Mutating a minibinder against a Campylobacter DUF2513 protein

The target, a DUF2513 domain-containing protein from Campylobacter (possibly one domain of it): MKGFRMDNLKHFDICIGLILAHLAKNFPTKIILRVDEILALKDKSFESVDAEFVCECIEFLYDEGFIVYYEKHEANGGLYSFARLSLKGLVALKAEPKTLKEGESIGDKLKESLTSMSFDALGDIASGLLVNWVTKGLM

The starting binder, a 73-residue helical miniprotein: SPKYMTIEQVHDILMKKAKARGVPEKQFNEKFDKVMEVLENKGILNEQQIELVFEFFEIYFAEFERRMAAANQ

Folding the sequences together gives this model.
């Protein structure tokens, strides 16, 4: 039993950010989303995350309708074939909340943060994305 | 790899690999048709799609071989 600690939510945020950034970078092209590539981005804040946790994050995004993929393969900790942002995911990443600079989308910031390997930024942006989506959906 | 290939060209190459790896033709053709449907492709694949399809089928062939090995236990 790992993690009633707040670090699970931080790990989740970073993991979501990495997944969405990879898909945004490649959009509209479908890719094979590789769990071992996500894990290979090792950082102090990410060291305790295992393949199963990453798979659960990918499948959460799928279940909530943010991404699509054709099928999962068990090799190498998990491979998700022909993965891409869904329309819902694309719209969420195109949002330009007031907390960002004018004309800057969440997707733009995620891609920048991935390029700079800024995992704290990835996590903060991912957390903000989910909050922004929920608040707009309630309106 | 080539900049563009037709679906027929990709199919012919992958069918040869499927035969060499022991995958029945009918099973391979069904999977190939599903993959083309998922990609929404209409006759020509670009370089990125070619690489993606070949990578997918290598994973598929490896999984088939593992399943066949397990079934023989």
């Amino acid at each position: 039993m790992k993690g009633f600690r707040m670090d699970n939510l931080k790990h989740f945020d970073i993991c979501i950010g990495l997944i969405l950034a990879h898909l945004a970078k490649n959009f509209p092209t479908k890719i094979i989303l590789r769990v071992d590539e996500i894990l290979a981005l090792k950082d102090k804040s990410f060291e305790s995350v295992d393949a199963e946790f990453v798979c659960e994050c990918i499948e959460f995004l799928y279940d909530e309708g943010f991404i699509v993929y054709y099928e999962k393969h068990e090799a190498n900790g998990g491979l998700y074939s022909f993965a891409r942002l869904s329309l819902k995911g694309l719209v969420a990443l195109k949002a330009e909340p007031k907390t960002l600079k004018e004309g800057e989308s969440i997707g733009d910031k995620l891609k920048e943060s991935l390029t700079s390997m800024s995992f704290d930024a990835l996590g903060d942006i991912a957390s903000g994305l989910l909050v922004n989506w929920v608040t707009k959906g309630l309106m | 790899s080539p900049k563009y290939m037709t679906i027929e060209q990709v199919h012919d190459i992958l069918m040869k690999k499927a035969k060499a790896r022991g995958v029945p033709e009918k099973q391979f053709n069904e999977k190939f048709d599903k993959v083309m449907e998922v990609l929404e492709n209409k006759g020509i694949l670009n370089e990125q799609q070619i690489e993606l399809v070949f990578e997918f089928f290598e994973i598929y062939f490896a999984e088939f071989e593992r399943r066949m090995a397990a079934a023989n236990q």

The site on the target combines strand residues Tyr70, Glu71, His73, Leu79 and Ser81 with loop residues Thr29, Lys30, Ile31, Ile32, Arg34, Glu74, Ala75, Phe82 and Arg84. The binder meets it with its second and third helices.

Every structure and outcome here is a model's prediction, plausible but untested by experiment. Each new design is made from, and compared with, the working design, meaning the best one so far.

Design 1. Q: Is Lys34Val predicted to improve or worsen binding to the target? A: Worsen it, by a lot. Binder Lys34, in helix 2, only grazes target Tyr70, yet with valine the model cannot confidently place the binder. So light a contact hardly explains this, though valine's branched side chain is generally less suited to a helix than lysine's.

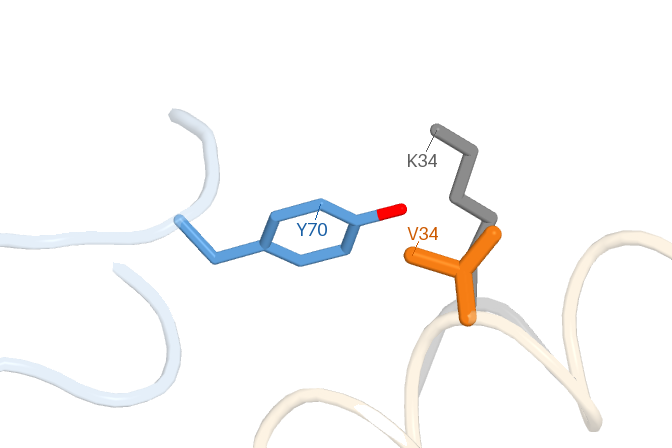
Lys34Val beside target Tyr70, overlaid on the earlier pose, with the old side chain gray, the new one orange and target residues blue. Only one of the repeated predictions is pictured each time, with dashes for its possible hydrogen bonds; the text goes by what most predictions agree on, which may be fewer bonds.

Design 2. Q: Does Leu52Ile give better predicted affinity than the working design has? A: No, about equal. Binder Leu52, in helix 3, sits against target Lys30, Ile31, Ile32 and Phe82. Isoleucine loses touch with Lys30 but keeps the hydrophobic partners, which suggests that this greasy patch accepts either shape. Leucine stays.

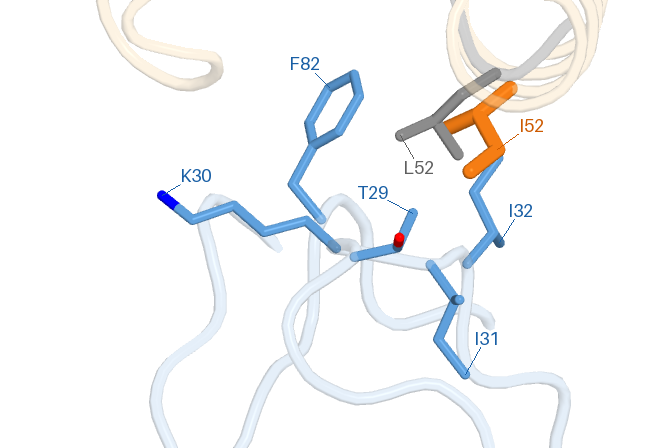
Leu52Ile with target Thr29, Lys30, Ile31, Ile32 and Phe82.

Design 3. Q: Is the modelled effect of Ile7Ala with Phe54Met on affinity enhancing, neutral or detrimental? A: Strongly detrimental. Neither binder Ile7 in helix 1 nor Phe54 in helix 3 makes steady contact with the target, yet no reliable complex emerges. The pair may disturb the binder's own packing, but the interface offers no explanation.

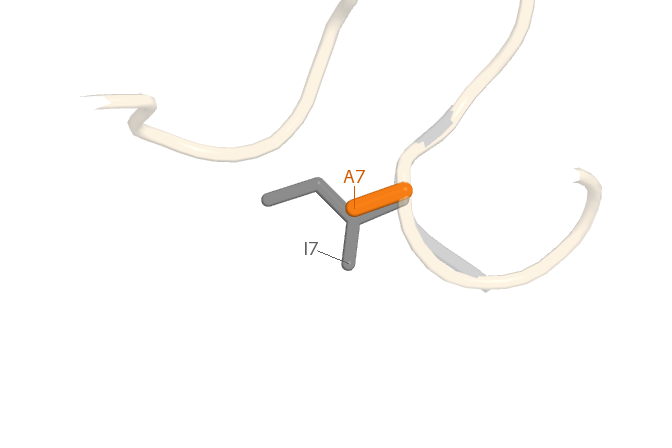
Ile7Ala overlaid on the earlier pose, with no target residue near enough to draw.

Design 4. Q: Should we expect Gln48Asn to improve or worsen binding? A: Improve it. Binder Gln48, in helix 3, just brushes target Thr29, while the shorter asparagine brushes both Thr29 and Lys30. Elsewhere, binder Lys31 gains a hydrogen bond to target Tyr70. The shorter amide may let the binder settle more comfortably against this loop. This becomes the working design.

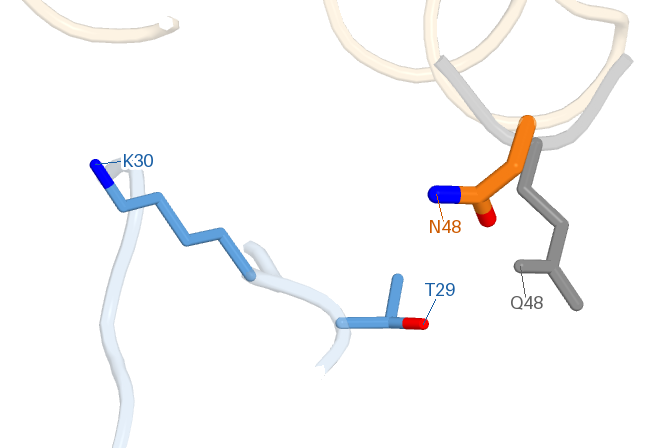
Gln48Asn with target Thr29 and Lys30.

Design 5. Q: Does Lys31Met bring better computed affinity than the working design has? A: No, far poorer. Binder Lys31, in helix 2, forms a salt bridge with target Glu71, and both rests on and hydrogen-bonds to target Tyr70. Methionine has similar length but no charged tip, and the model no longer settles on a pose. The positive charge is probably what matters.

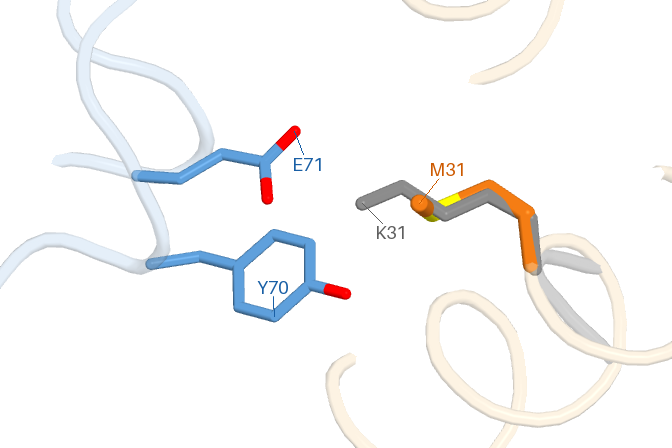
Lys31Met with target Tyr70 and Glu71, overlaid on the earlier pose.

Design 6. Q: How would you class the predicted effect of Asn48Gln, Phe56Glu and Arg66Lys on affinity? A: Detrimental. Binder Phe56, in helix 3, lies against target Tyr70, Glu71, His73, Ser81 and Phe82. Glutamate hydrogen-bonds to His73 and Ser81 but loses Tyr70, and both it and binder Glu63 end up near the negative Glu71. Gln48 leans on target Thr29, position 66 loses its faint touch on target Ala75, and binder Lys31 loses its hydrogen bond to Tyr70. Charge repulsion is a plausible cause, though the three mutations cannot be separated.

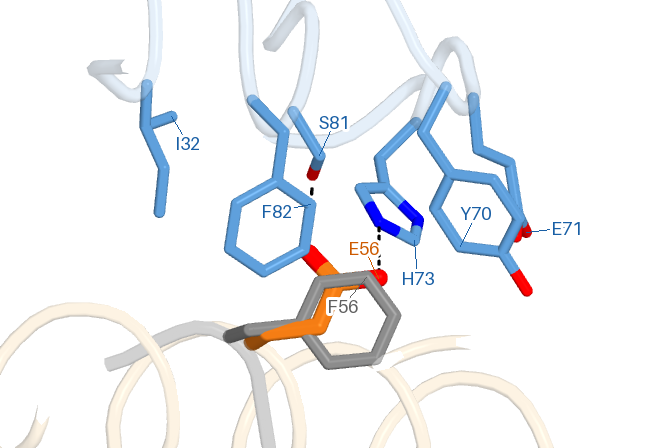
Phe56Glu with target Ile32, Tyr70, Glu71, His73, Ser81 and Phe82.

Design 7. Q: In the model, do Leu39Ala and Asn41Ser improve or worsen binding? A: Improve it. At the end of binder helix 2, Ala39 still contacts target Phe82 as leucine did, while loop position 41 stays clear of the target. The gains lie elsewhere: binder Glu40 forms salt bridges with target Lys30 and Arg84, and binder Asn48 settles onto target Thr29. A smaller residue 39 may let the loop approach, but Ser41 could also reshape it. Both mutations join the working design.

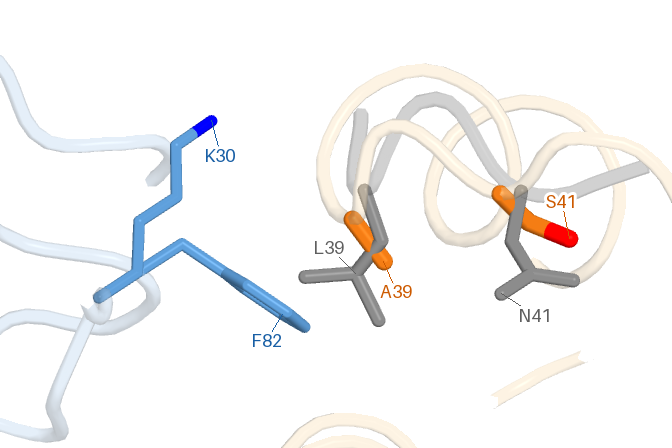
Leu39Ala and Asn41Ser with target Lys30 and Phe82.

Design 8. Q: Do Val38Ala and Glu40Asp give better predicted affinity than the working design has? A: No, much the same. Like valine, Ala38 in binder helix 2 touches target Tyr70 and Phe82 and hydrogen-bonds through its backbone to target Lys30. Asp40 keeps both salt bridges, to target Lys30 and Arg84. The shorter side chains apparently do the same jobs here, and neither is adopted.

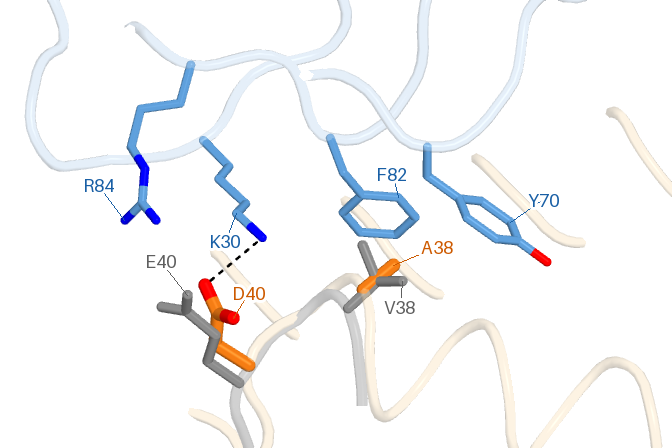
Val38Ala and Glu40Asp with target Lys30, Tyr70, Phe82 and Arg84.

Design 9. Q: Are Lys31Phe, Glu40Ser and Phe56Tyr together enhancing, neutral or detrimental for computed affinity? A: Severely detrimental. The binder gives up the charges that pair with target Glu71, Lys30 and Arg84, and adds a hydroxyl to the ring beside target Phe82. No dependable pose results. Losing Lys31 could be enough, given design 5, so this says little about tyrosine at 56.

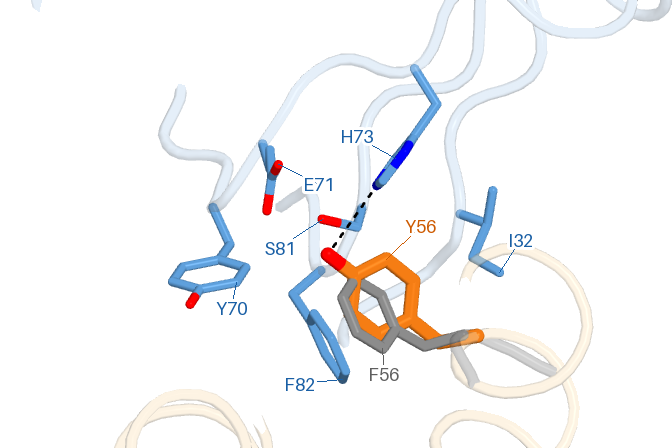
Phe56Tyr with target Ile32, Tyr70, Glu71, His73, Ser81 and Phe82.

Design 10. Q: Are Ala39Gly and Glu40Tyr expected to improve or worsen binding? A: Worsen it. Binder Gly39 leaves target Phe82 and only skims target Lys30. Tyr40 reaches Phe82 instead, but cannot replace glutamate's salt bridges. Binder Val38 also comes off Phe82, and Asn48 off target Thr29. The lost charge, glycine's flexibility or both may loosen this corner.

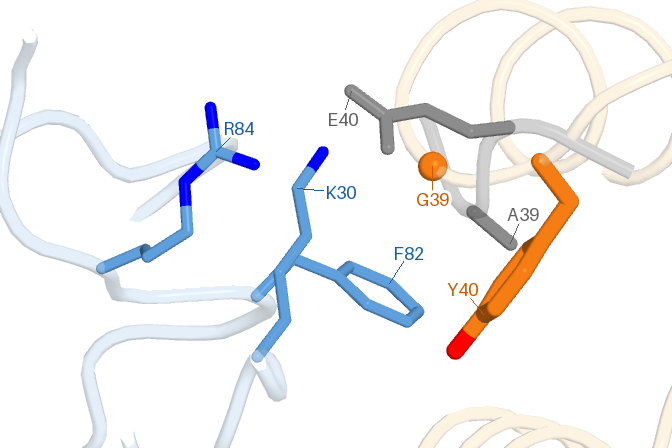
Ala39Gly and Glu40Tyr with target Lys30, Phe82 and Arg84.

Design 11. Q: Do Glu40Arg, Phe56Val and Arg66Met give better modelled affinity than the working design has? A: No, poorer. Binder Arg40 trades the salt bridges for a positive charge next to target Lys30. Val56 touches target Ile32 and Phe82 but not the strand residues that the ring covered, and Met66 loses arginine's light contact with target Ala75. Repulsion and an underfilled surface are both reasonable suspects.

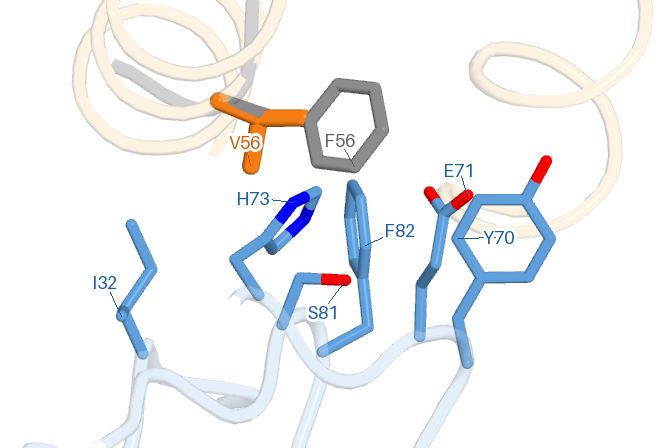
Phe56Val with target Ile32, Tyr70, Glu71, His73, Ser81 and Phe82.

Design 12. Q: How would you class the predicted effect of Ile7Gln, Val38Ala and Ile59Thr on affinity? A: Enhancing. Binder position 7 remains off the interface, and Ala38 keeps valine's contacts. Thr59, in helix 3, holds on to target His73 but releases target Leu79. Binder Glu40 now also lies against target Lys30, Asn48 hydrogen-bonds to the Lys30 backbone, and Glu63 moves its hydrogen bond from His73 to the backbone of target Glu74. Smaller side chains may allow a closer fit, though no single mutation can take the credit. All three enter the working design.

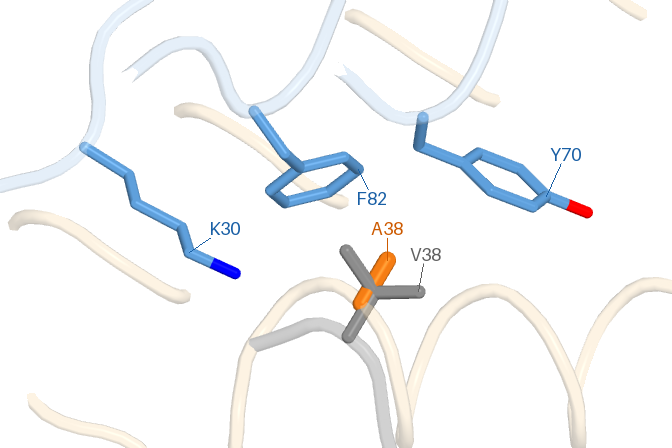
Val38Ala with target Lys30, Tyr70 and Phe82.

Design 13. Q: Do Lys31Phe and Leu52Ile improve or worsen predicted binding? A: Worsen it greatly. The binder again loses its salt bridge to target Glu71, and its placement becomes uncertain. Leu52Ile alone was about neutral in design 2, so the uncharged ring at 31 is the likelier cause.

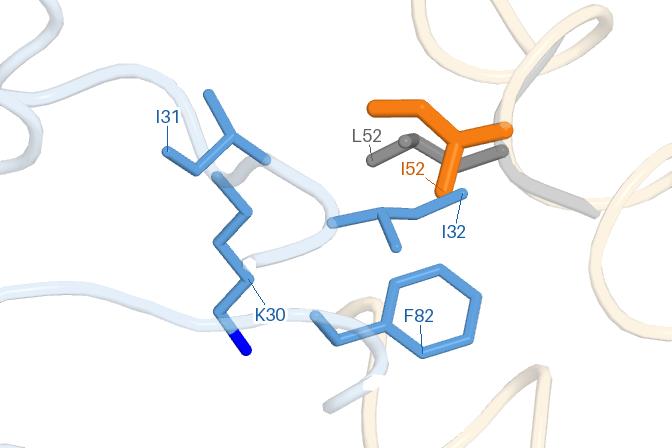
Leu52Ile with target Lys30, Ile31, Ile32 and Phe82, overlaid on the earlier pose.

Design 14. Q: Do Lys34Tyr, Asn48Gln and Glu55Ile give better computed affinity than the working design has? A: No, much poorer. Binder Tyr34 rests on target Tyr70, as the lysine now does. Gln48 keeps target Thr29 but loses the hydrogen bond to the Lys30 backbone. Ile55, in helix 3, keeps target Ile32 but loses glutamate's salt bridge to target Arg34. Binder Glu63 regains a hydrogen bond to target His73. The lost polar links may explain the drop, though replacing Lys34 was also costly in design 1.

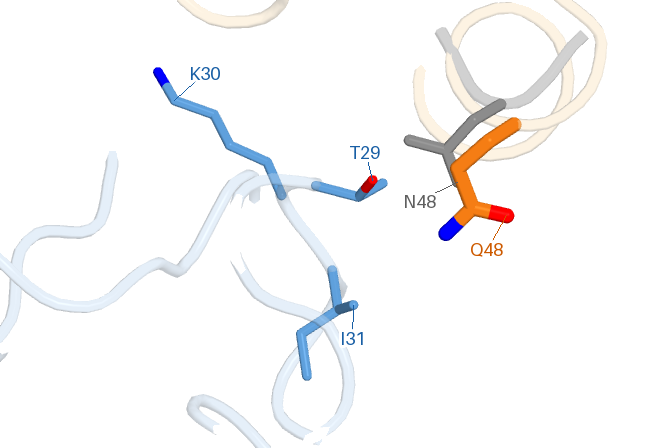
Asn48Gln with target Thr29, Lys30 and Ile31.

Design 15. Q: Is Phe56Gln enhancing, neutral or detrimental for modelled affinity? A: Strongly detrimental. Binder Gln56 still touches target Tyr70 and Phe82, and hydrogen-bonds to target Glu71, His73 and Ser81. Binder Glu63 switches from the target's Glu74 backbone to His73. The new bonds look attractive, but polar groups must shed water to form them, and they apparently cannot make up for a broad nonpolar ring among the target's aromatics.

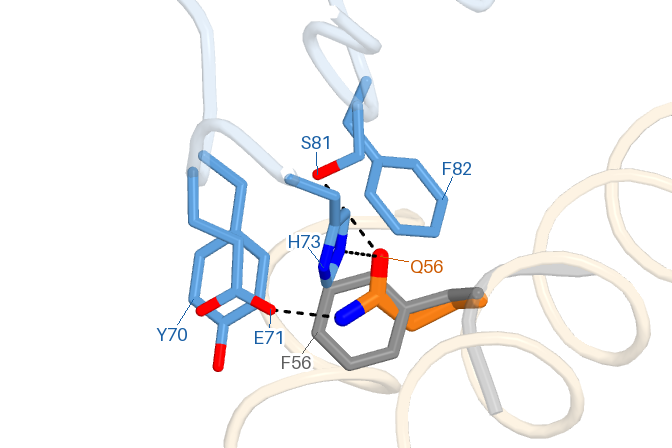
Phe56Gln with target Tyr70, Glu71, His73, Ser81 and Phe82.

Design 16. Q: Is Val53Met predicted to improve or worsen binding? A: Worsen it, sharply. Binder Val53, in helix 3, sits against target Phe82, whereas methionine hardly reaches it. Binder Val35 picks up target Tyr70 and Glu63 bonds to target His73, hinting at a shifted fit. The longer side chain may not stow neatly where compact valine does.

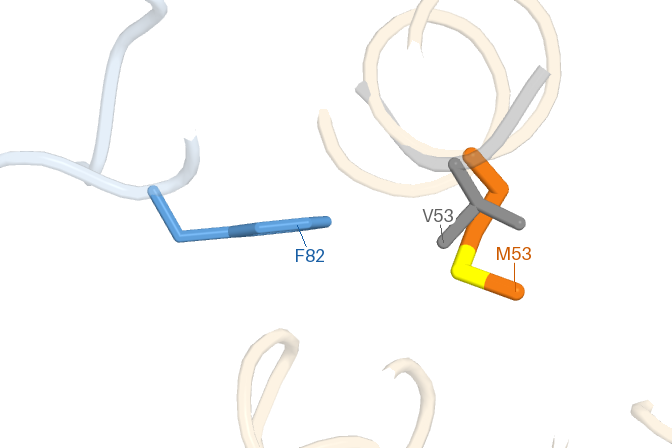
Val53Met with target Phe82.

Design 17. Q: Do Ala39Leu and Glu40Asp give better predicted affinity than the working design has? A: No, far poorer. Binder Leu39 still touches target Phe82, but Asp40 makes no lasting contact, so both salt bridges go. Binder Lys34 leaves target Tyr70 and Val53 leaves Phe82, while Val35 gains Tyr70 and Glu63 bonds to target His73. Aspartate kept its bridges beside Ala39 in design 8, so leucine's bulk may hold the short acid out of reach.

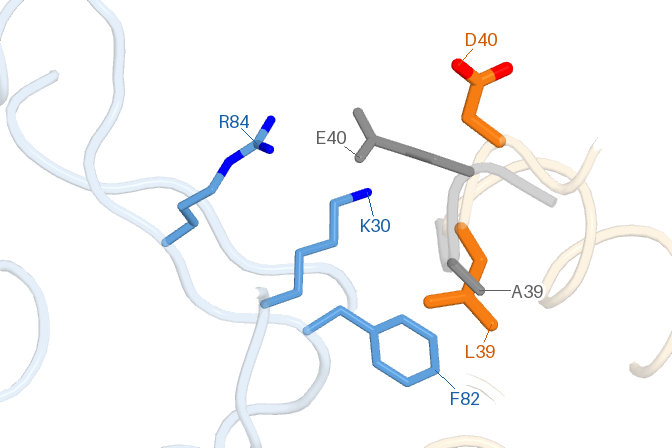
Ala39Leu and Glu40Asp with target Lys30, Phe82 and Arg84.

The best design overall is design 12, carrying Ile7Gln, Val38Ala, Leu39Ala, Asn41Ser, Gln48Asn and Ile59Thr. It is predicted to bind far better than the starting binder, with a confidently modelled interface.

Its sequence: SPKYMTQEQVHDILMKKAKARGVPEKQFNEKFDKVMEAAESKGILNENQIELVFEFFETYFAEFERRMAAANQ

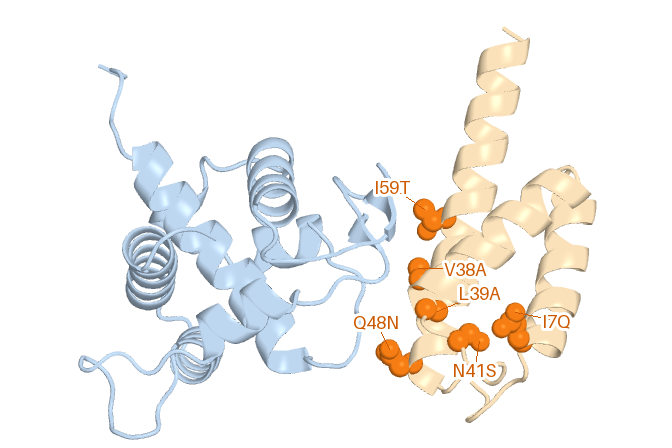
The final complex, with the target pale blue, the binder pale orange and the side chains that differ from the start as orange spheres.

So what does this target want? The predictions favor a nonpolar center around target Phe82, made by binder Val35, Ala38, Ala39, Leu52, Val53 and Phe56. Position 56 does best with phenylalanine spanning the target's Tyr70, His73 and Phe82, position 53 with compact valine, and position 52 with leucine or isoleucine. Alanines at 38 and 39 and Thr59 beside target His73 also fit, though each arrived alongside other mutations.

Around that center, the predictions favor matched charges: binder Lys31 for target Glu71, an acid at 40 for target Lys30 and Arg84, and probably Glu55 for target Arg34. They also favor Asn48 against the target's Thr29 and Lys30, and keeping Lys34 beside target Tyr70. Binder Glu63 supplies a hydrogen bond to the target's Glu74 backbone.

The predictions argue against uncharged residues at 31, polar or small ones at 56, methionine at 53, and like charges facing target Glu71 or Lys30. They also caution against glycine or leucine at 39, and against assuming that residues away from the interface are free to change.